# Changing a minibinder against a Flowering Locus T-like protein

The target is a Flowering Locus T-like protein from Triticinae.

Target sequence: MLRSRDPLIIGRIVGDVVDYFDASARLKVSYGNREITVGSELRPSQVANQPTVRITGRAGSLYTLVMVDPDVPGPSDPSEREYLHWFVTDIPEGGDVGHGTEVVAYEKPQPTAGIHRLAFVVFRQAAREAIYAPGWRSNFITRDMAECYNLGAPVAAAYFNCQREGSCGGRRWQG

Starting binder: MKKKEKKLKKMLKFRMRQAKRQIKTKLKKSDNDDDREENIKKVMKEMKMLVKKLKKFIKKDFQ

Predicted complex (target, then binder):
Amino acid sequence: MLRSRDPLIIGRIVGDVVDYFDASARLKVSYGNREITVGSELRPSQVANQPTVRITGRAGSLYTLVMVDPDVPGPSDPSEREYLHWFVTDIPEGGDVGHGTEVVAYEKPQPTAGIHRLAFVVFRQAAREAIYAPGWRSNFITRDMAECYNLGAPVAAAYFNCQREGSCGGRRWQG
Amino acid sequence: MKKKEKKLKKMLKFRMRQAKRQIKTKLKKSDNDDDREENIKKVMKEMKMLVKKLKKFIKKDFQ
């Protein structure tokens, strides 16, 4: 449901990471037994290990998942936008992400400044694809990847907020 | 054009875009003219080496 109150629009994942899209798949991301609520906050310790991910959509399809941080090194000046945390291809519809091909291994979020968004973006593949790892995790642009590999518009997305454990949310020196 | 060749072209296109952004980002982080010049030289050297590695990768996959 793509309305002005959509958490992806409110959280500016639409805009900063992807263009507006009509969702055509359902994305379920769970850390431990907790399915994330889009736009909620999770601590670095809660996301240290890769989540389980299930994509429900067109039967028989394969999906590409990326997990990116558009707020690196910090949200005030995200000069290294986007930072790639995870990249998995050939994920079967209805199956777990573990059945896919891991192109870039999960790297736990470790925000050092401010509140970072950690976005999961899903694309439907036309066929099984040989998609190669990028040169770097930093300056990864999800739009560029999708364009270069002809993945089309996203079919689903989700995100959570994350900040340094014990942080005051960046308000320790207002003045 | 073979499917493998098309896939490698896609990969190269993306990696070159990313490499250009890496260079742009490193140039913006310079604080003064002396540091900026030195950082530019280091980044250009690294990017030239990465481009050479990518060209070798493409050649290997086409053979």

All structures and shifts in binding described here are computed predictions, unconfirmed by measurement.

## M11H and F14L

Q: The starting binder is our first template. Its Met11 rests on target Tyr132, and its Phe14 lies against target Pro134, Phe140, Asp144, Met145 and Cys148. What do histidine and leucine do there?

A: The candidate is predicted to bind more weakly, so the template stays. It cannot be placed reliably on the target, which leaves no contacts to explain the loss.

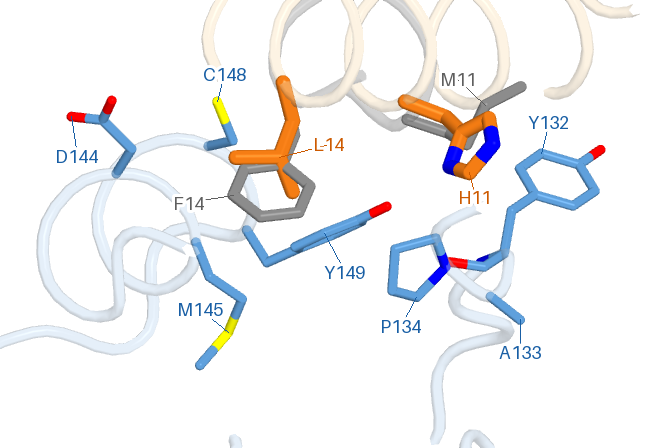
F14L and M11H, with old side chains in gray and new ones in orange, near target Tyr132, Met145 and Cys148 in blue. Throughout, dashed lines are the polar contacts of just the one model drawn; the discussion ignores those that don't recur across predictions.

## K7D, R21N, Q22K and L50H

Q: Binder Lys7 touches target Ala130, Arg21 lies on target Asn139 and Ile141, and Gln22 hydrogen-bonds to target Ser138 and Asn139. Gln22 and Leu50 both meet target Trp136. What if all four change?

A: Predicted binding is improved, and this becomes the template. Asp7 and Lys22 keep the same partners, Asn21 hydrogen-bonds to the backbone of target Asn139, and His50 covers target Gly135 as well as Trp136. Polar groups may suit this loop's exposed backbone, though no change is tested alone.

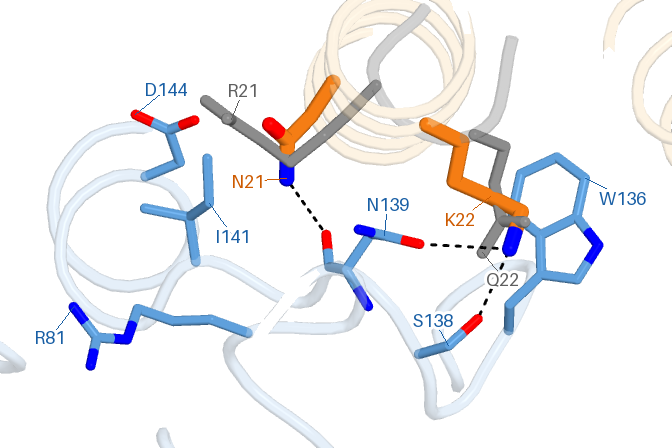
Q22K and R21N near target Trp136, Ser138, Asn139 and Ile141.

## F14A and E46K

Q: Binder Phe14 covers the target patch around Phe140 and Met145, while Glu46, on the second helix, leans on target Trp136. How do alanine and lysine compare?

A: They come out behind in the prediction and are dropped. Lys46 still meets the tryptophan, but Ala14 reaches only target Cys148. A methyl group probably covers too little of this largely nonpolar patch.

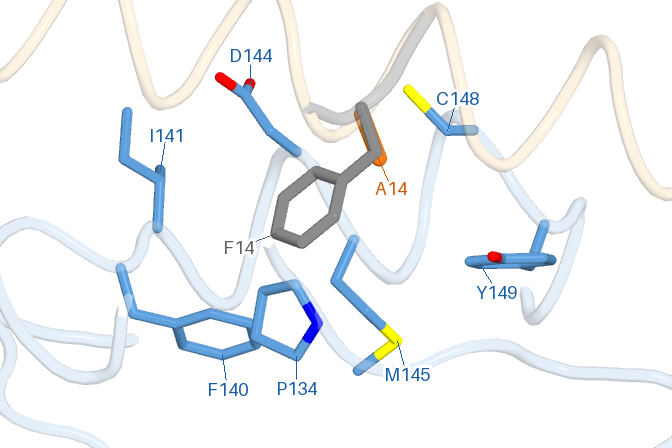
F14A beside target Phe140, Met145 and Cys148.

## L12F, F14L, R17K and T25A

Q: On the binder's first helix, Leu12 has no lasting target contact, Phe14 fills its patch, Arg17 forms salt bridges with target Asp144 and Glu147, and Thr25 touches target Ser79. What follows from replacing them?

A: Predicted binding is essentially unchanged, and the template stands. Phe12 stays off the target, Leu14 keeps target Asp144, Met145 and Cys148, Lys17 bridges only to target Glu147, and Ala25 makes faint contact. Leucine seems an adequate substitute for the ring here.

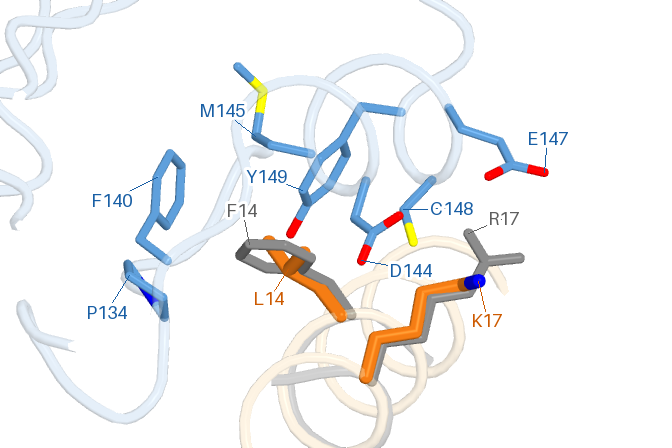
F14L and R17K facing target Asp144, Met145, Glu147 and Cys148.

## K13L, F14L, N21S and H50K

Q: Binder Lys13 and Phe14 share target Cys148, Asn21 bonds to the backbone of target Asn139, and His50 covers target Gly135 and Trp136. What do two leucines, a serine and a lysine bring?

A: This set is predicted to weaken binding and is discarded. Both leucines touch target Cys148, and Lys50 bonds to the backbone of target Gly135. Ser21 bonds to target Asn139 but gives up that residue's backbone and target Ile141. Since Leu14 appeared tolerable before, the looser hold at position 21 is one plausible cause.

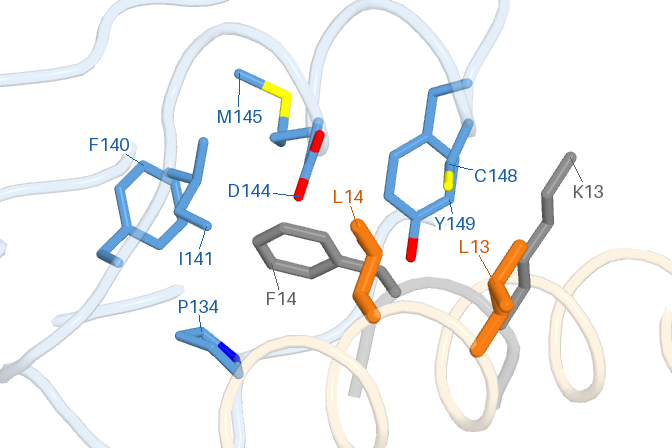
F14L and K13L near target Met145, Cys148 and Tyr149.

## R15Q and D61E

Q: Binder Arg15 hydrogen-bonds to the backbone of target Ala133 and lies along target Pro134 and Gly135. Binder Asp61 grazes target Tyr132. Do glutamine and glutamate make a difference?

A: The candidate is predicted to bind more tightly and takes over as template. Both new residues repeat the old contacts, so these do not explain the gain.

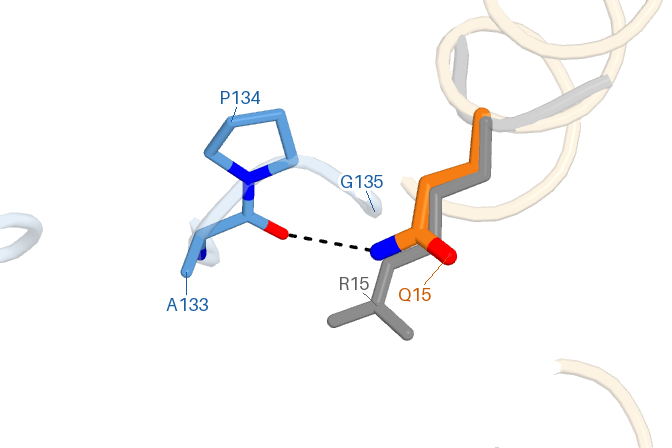
R15Q alongside target Ala133, Pro134 and Gly135.

## T25Q and H50S

Q: Binder Thr25 sits on target Ser79, and His50 on target Gly135 and Trp136. What if the first grows and the second shrinks?

A: Predicted binding is reduced, and neither change is kept. Gln25 still meets the serine, but Ser50 loses target Gly135, and binder Met47 slips off target Trp136. Thinner cover around the tryptophan may be responsible.

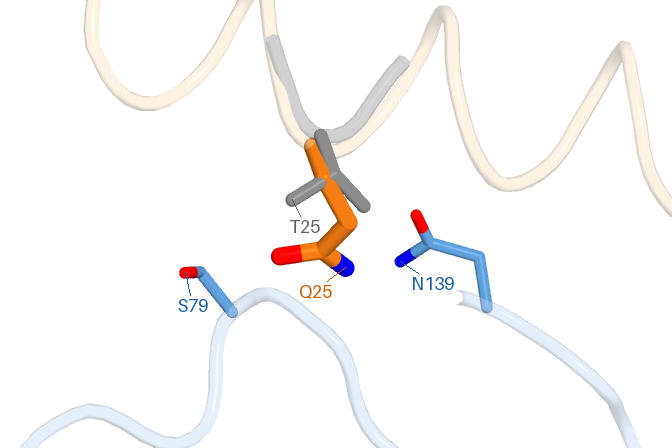
T25Q near target Ser79 and Asn139.

## F57K and E61D

Q: Late in the binder's second helix, Phe57 presses on target Tyr132 and Glu61 brushes it. How does a lysine fare, together with a return to aspartate?

A: The pair is predicted to be beneficial and enters the template. Neither new residue holds a steady target contact in this model. Elsewhere, binder Val43 reaches target Trp136, His50 bonds to the backbone of target Ala133, and Gln15 moves its bond to target Gly135. The gain may come from the binder settling differently.

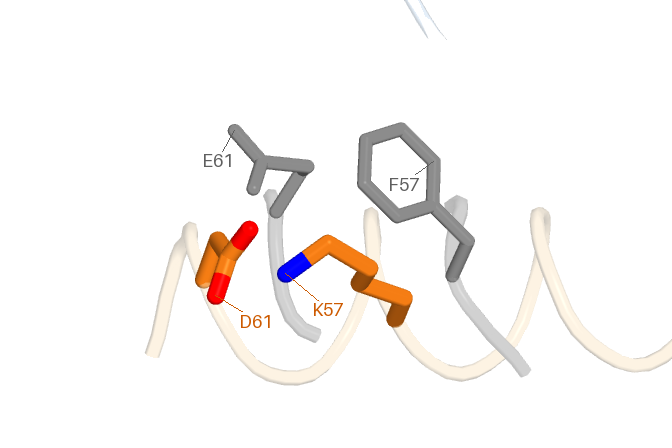
F57K and E61D, with the old binder overlaid on the new pose and no target residue near enough to draw.

## F14Y and K29E

Q: Binder Phe14 nestles against target Phe140 and Met145, and Lys29 forms a salt bridge with target Asp77. What comes of adding a hydroxyl and reversing a charge?

A: The changes are predicted to be neutral and are left aside. Tyr14 adds a hydrogen bond to the backbone of target Ile141, while Glu29 loses the bridge. The effects may cancel, or both may be small.

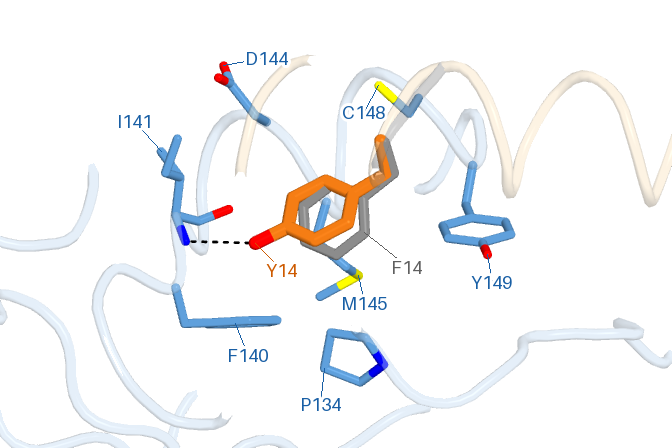
F14Y among target Phe140, Ile141, Met145 and Cys148.

## M11G and F14L

Q: Binder Met11 still rests on target Tyr132, and Phe14 spans target Phe140, Asp144, Met145, Cys148 and Tyr149. What happens when both get smaller?

A: This candidate comes out ahead in the prediction and is the new template. Gly11 only skims target Tyr149, and Leu14 holds target Asp144, Met145 and Cys148. Binder Asp7 now meets target Tyr132, and Gln15 regains target Ala133 and Pro134. Earlier candidates with Leu14 brought no gain, so removing bulk at position 11 may ease the fit, although the template has also changed.

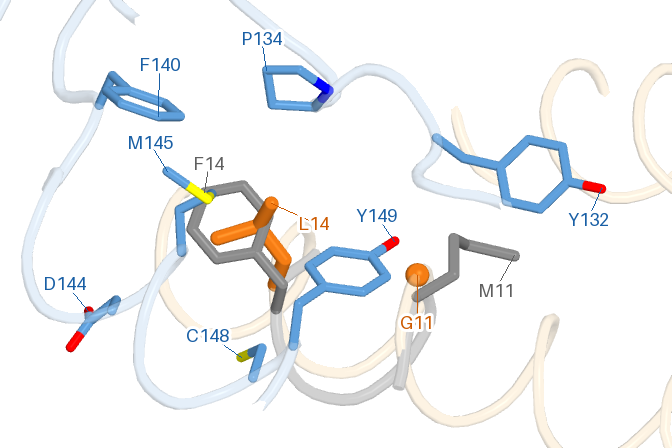
F14L and M11G near target Tyr132, Met145, Cys148 and Tyr149.

## K29H and I58Q

Q: Binder Lys29 pairs with target Asp77, and Ile58 lies against target Tyr132. What do histidine and glutamine offer?

A: They are predicted to be deleterious, so the template remains. His29 hydrogen-bonds to the aspartate, Gln58 hardly reaches the tyrosine, and binder Asp7 and Asp61 lose interactions with it too. Disturbance around target Tyr132 is the likelier cause, as an earlier candidate shed the salt bridge without a net penalty.

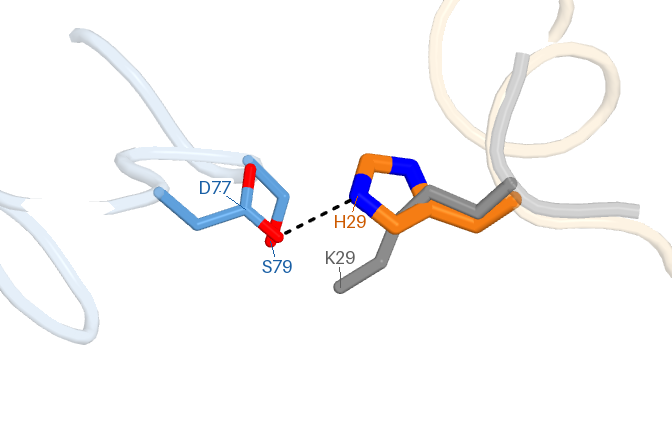
K29H beside target Asp77 and Ser79.

## Q18Y and A19I

Q: Binder Gln18 hydrogen-bonds to the backbone of target Gly135, Trp136 and Ser138, and Ala19 touches that tryptophan. What do larger side chains do here?

A: Predicted binding is greatly reduced, and the candidate is rejected. Tyr18 lies on target Pro134 and Phe140 without those bonds, and Ile19 scarcely meets the tryptophan. Glutamine's amide both donates and accepts hydrogen bonds, probably fitting this loop as a bulky ring cannot.

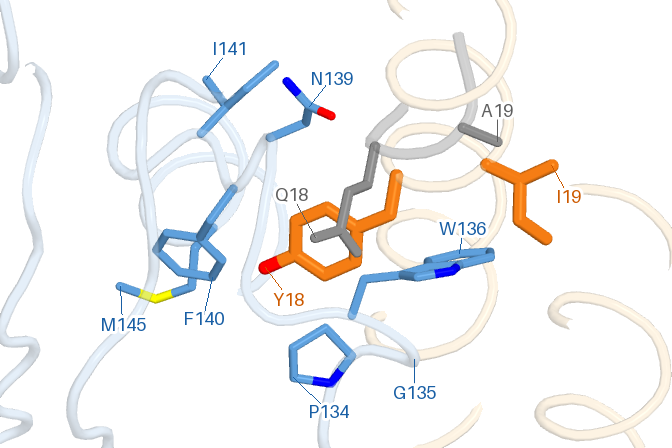
Q18Y and A19I near target Pro134, Gly135, Trp136 and Phe140.

## R17E and K29T

Q: Binder Arg17 forms salt bridges with target Asp144 and Glu147, as Lys29 does with target Asp77. What if both positive charges go?

A: Predicted binding stays about level, and the template is retained. Glu17 sits near the like-charged target Asp144, and Thr29 has no lasting partner. Binder Asn21 and Thr25 gain bonds to the backbone of target Arg81 and Ser79, respectively. These may compensate, or the bridges may be worth little in competition with water.

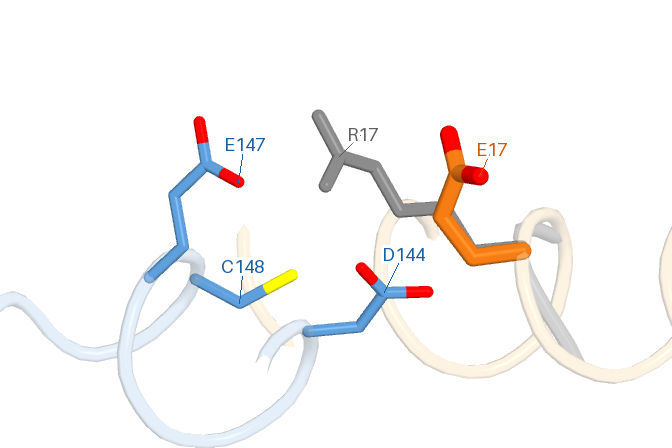
R17E facing target Asp144, Glu147 and Cys148.

## D7A, K29R, H50F and L54K

Q: Binder Asp7 and Leu54 touch target Tyr132, Lys29 pairs with target Asp77, and His50 bonds to the backbone of target Gly135 while touching target Trp136. How does this set fare?

A: It is predicted to bind far more weakly and is not adopted. Ala7, Arg29 and Lys54 keep their partners, but Phe50 loses both the bond and the tryptophan, and binder Gln15 shifts along the loop. Those losses, and a charge in place of nonpolar Leu54, may each contribute.

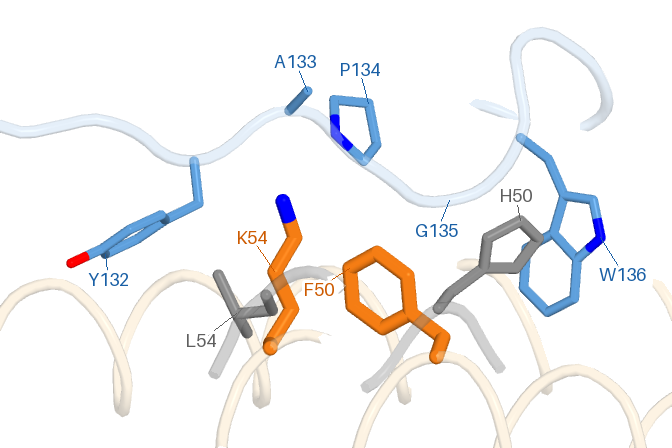
H50F and L54K near target Tyr132, Gly135 and Trp136.

## T25G and E46W

Q: Binder Thr25 meets target Ser79, while Glu46 lies against target Trp136 and hydrogen-bonds to it. What about glycine and tryptophan?

A: They are predicted to weaken binding sharply, leaving the template as it is. Gly25 makes only faint contact, Trp46 finds no stable partner, and binder Val43 and Met47 leave target Trp136. The large ring probably disrupts that cluster, and glycine may also loosen the first helix.

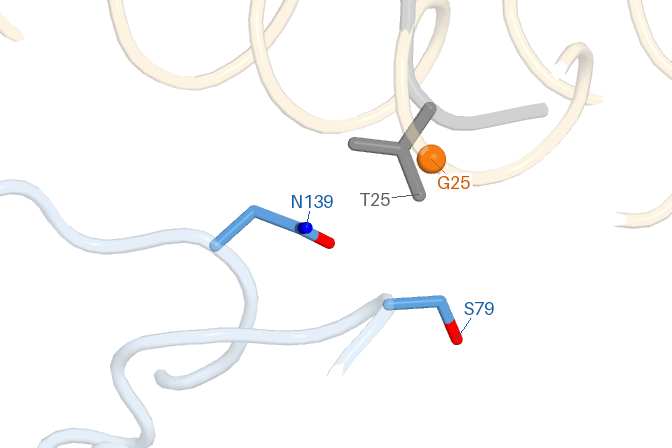
T25G near target Ser79 and Asn139.

## K22N and T25N

Q: Binder Lys22 lies on target Trp136 and bonds to target Ser138 and Asn139, while Thr25 touches target Ser79. What do two asparagines do?

A: Predicted binding is roughly unchanged, and neither is carried forward. Asn22 keeps only target Asn139, while Asn25 bonds to that residue and to the backbone of target Ser79. The new bonds may offset the lost contacts.

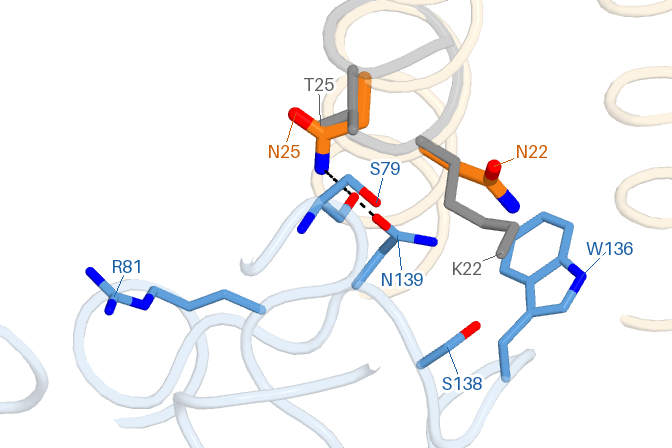
K22N and T25N among target Ser79, Trp136, Ser138 and Asn139.

## K10R and D61E

Q: Binder Lys10 pairs with target Glu129 and touches target Tyr149, and Asp61 hydrogen-bonds to target Tyr132. Do changes that preserve charge matter?

A: The candidate comes out behind in the prediction and is dropped. Arg10 and Glu61 make the same contacts, leaving the loss unexplained. D61E earlier accompanied a gain, so either its setting matters or Arg10 carries the cost.

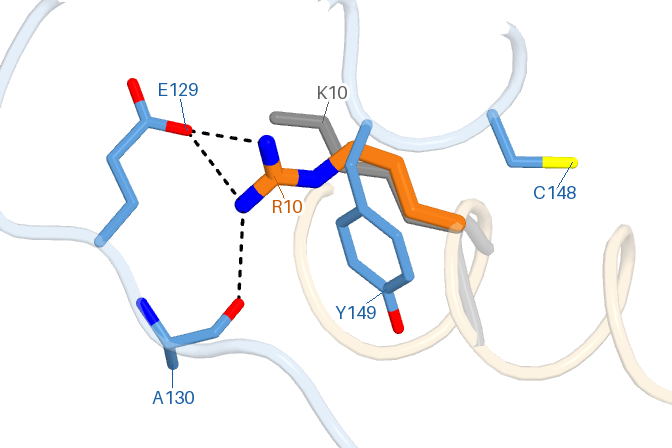
K10R beside target Glu129 and Tyr149.

## V43S and L54K

Q: On the binder's second helix, Val43 meets target Trp136 and Leu54 meets target Tyr132. What if both become polar?

A: The pair is predicted to be strongly deleterious, and the template stands. Neither new residue stays in touch with the target, and binder Glu46 also loses the tryptophan. Both aromatic rings seem to favor nonpolar neighbors, though the two effects cannot be separated.

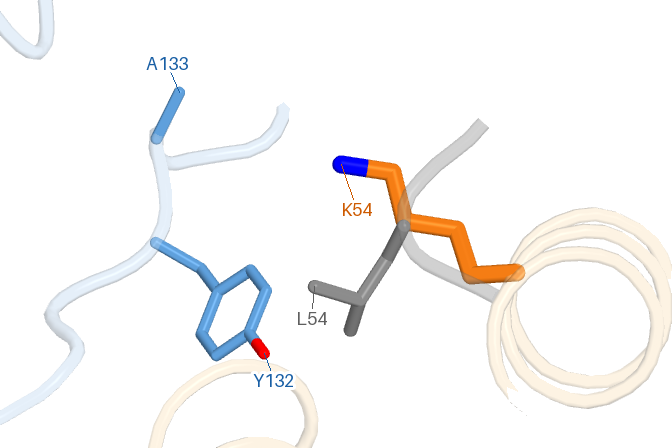
L54K near target Tyr132 and Ala133.

## The resulting design

The best design carries K7D, M11G, F14L, R15Q, R21N, Q22K, L50H and F57K. It is predicted to bind far more tightly than the starting binder, with a confidently modelled interface.

Final sequence: MKKKEKDLKKGLKLQMRQAKNKIKTKLKKSDNDDDREENIKKVMKEMKMHVKKLKKKIKKDFQ

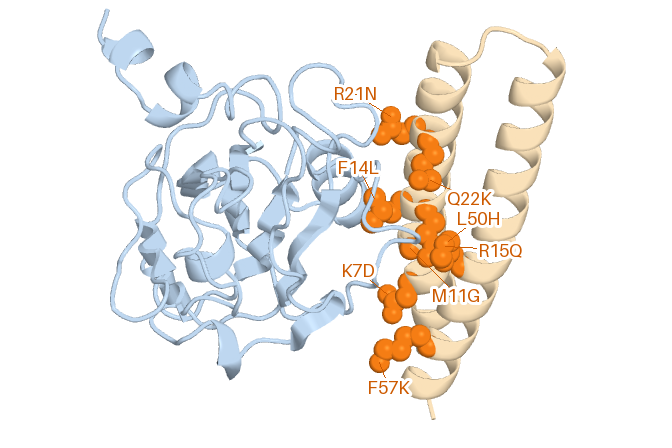
The whole final complex, with the target pale blue, the binder pale orange and side chains that differ from the start as orange spheres.

## What this target wants

The predictions favor polar side chains that hydrogen-bond to the target loop from Ala133 to Asn139: binder Gln18, supported by Gln15, Asn21, Lys22 and His50. They also favor surrounding target Trp136 with binder Val43, Glu46 and Met47, and target Tyr132 with nonpolar Leu54 and Ile58, plus a bond from binder Asp61. Binder position 14 suits leucine or an aromatic ring against target Met145 and Cys148, while position 11 can be tiny. The salt bridges from positions 17 and 29 appear dispensable.

Because changes always come in groups, each preference is an inference. On that basis, the predictions argue against alanine at binder position 14, bulky replacements at 18 and 19, tryptophan at 46 with glycine at 25, replacing His50, and polar or charged side chains at 43, 54 and 58.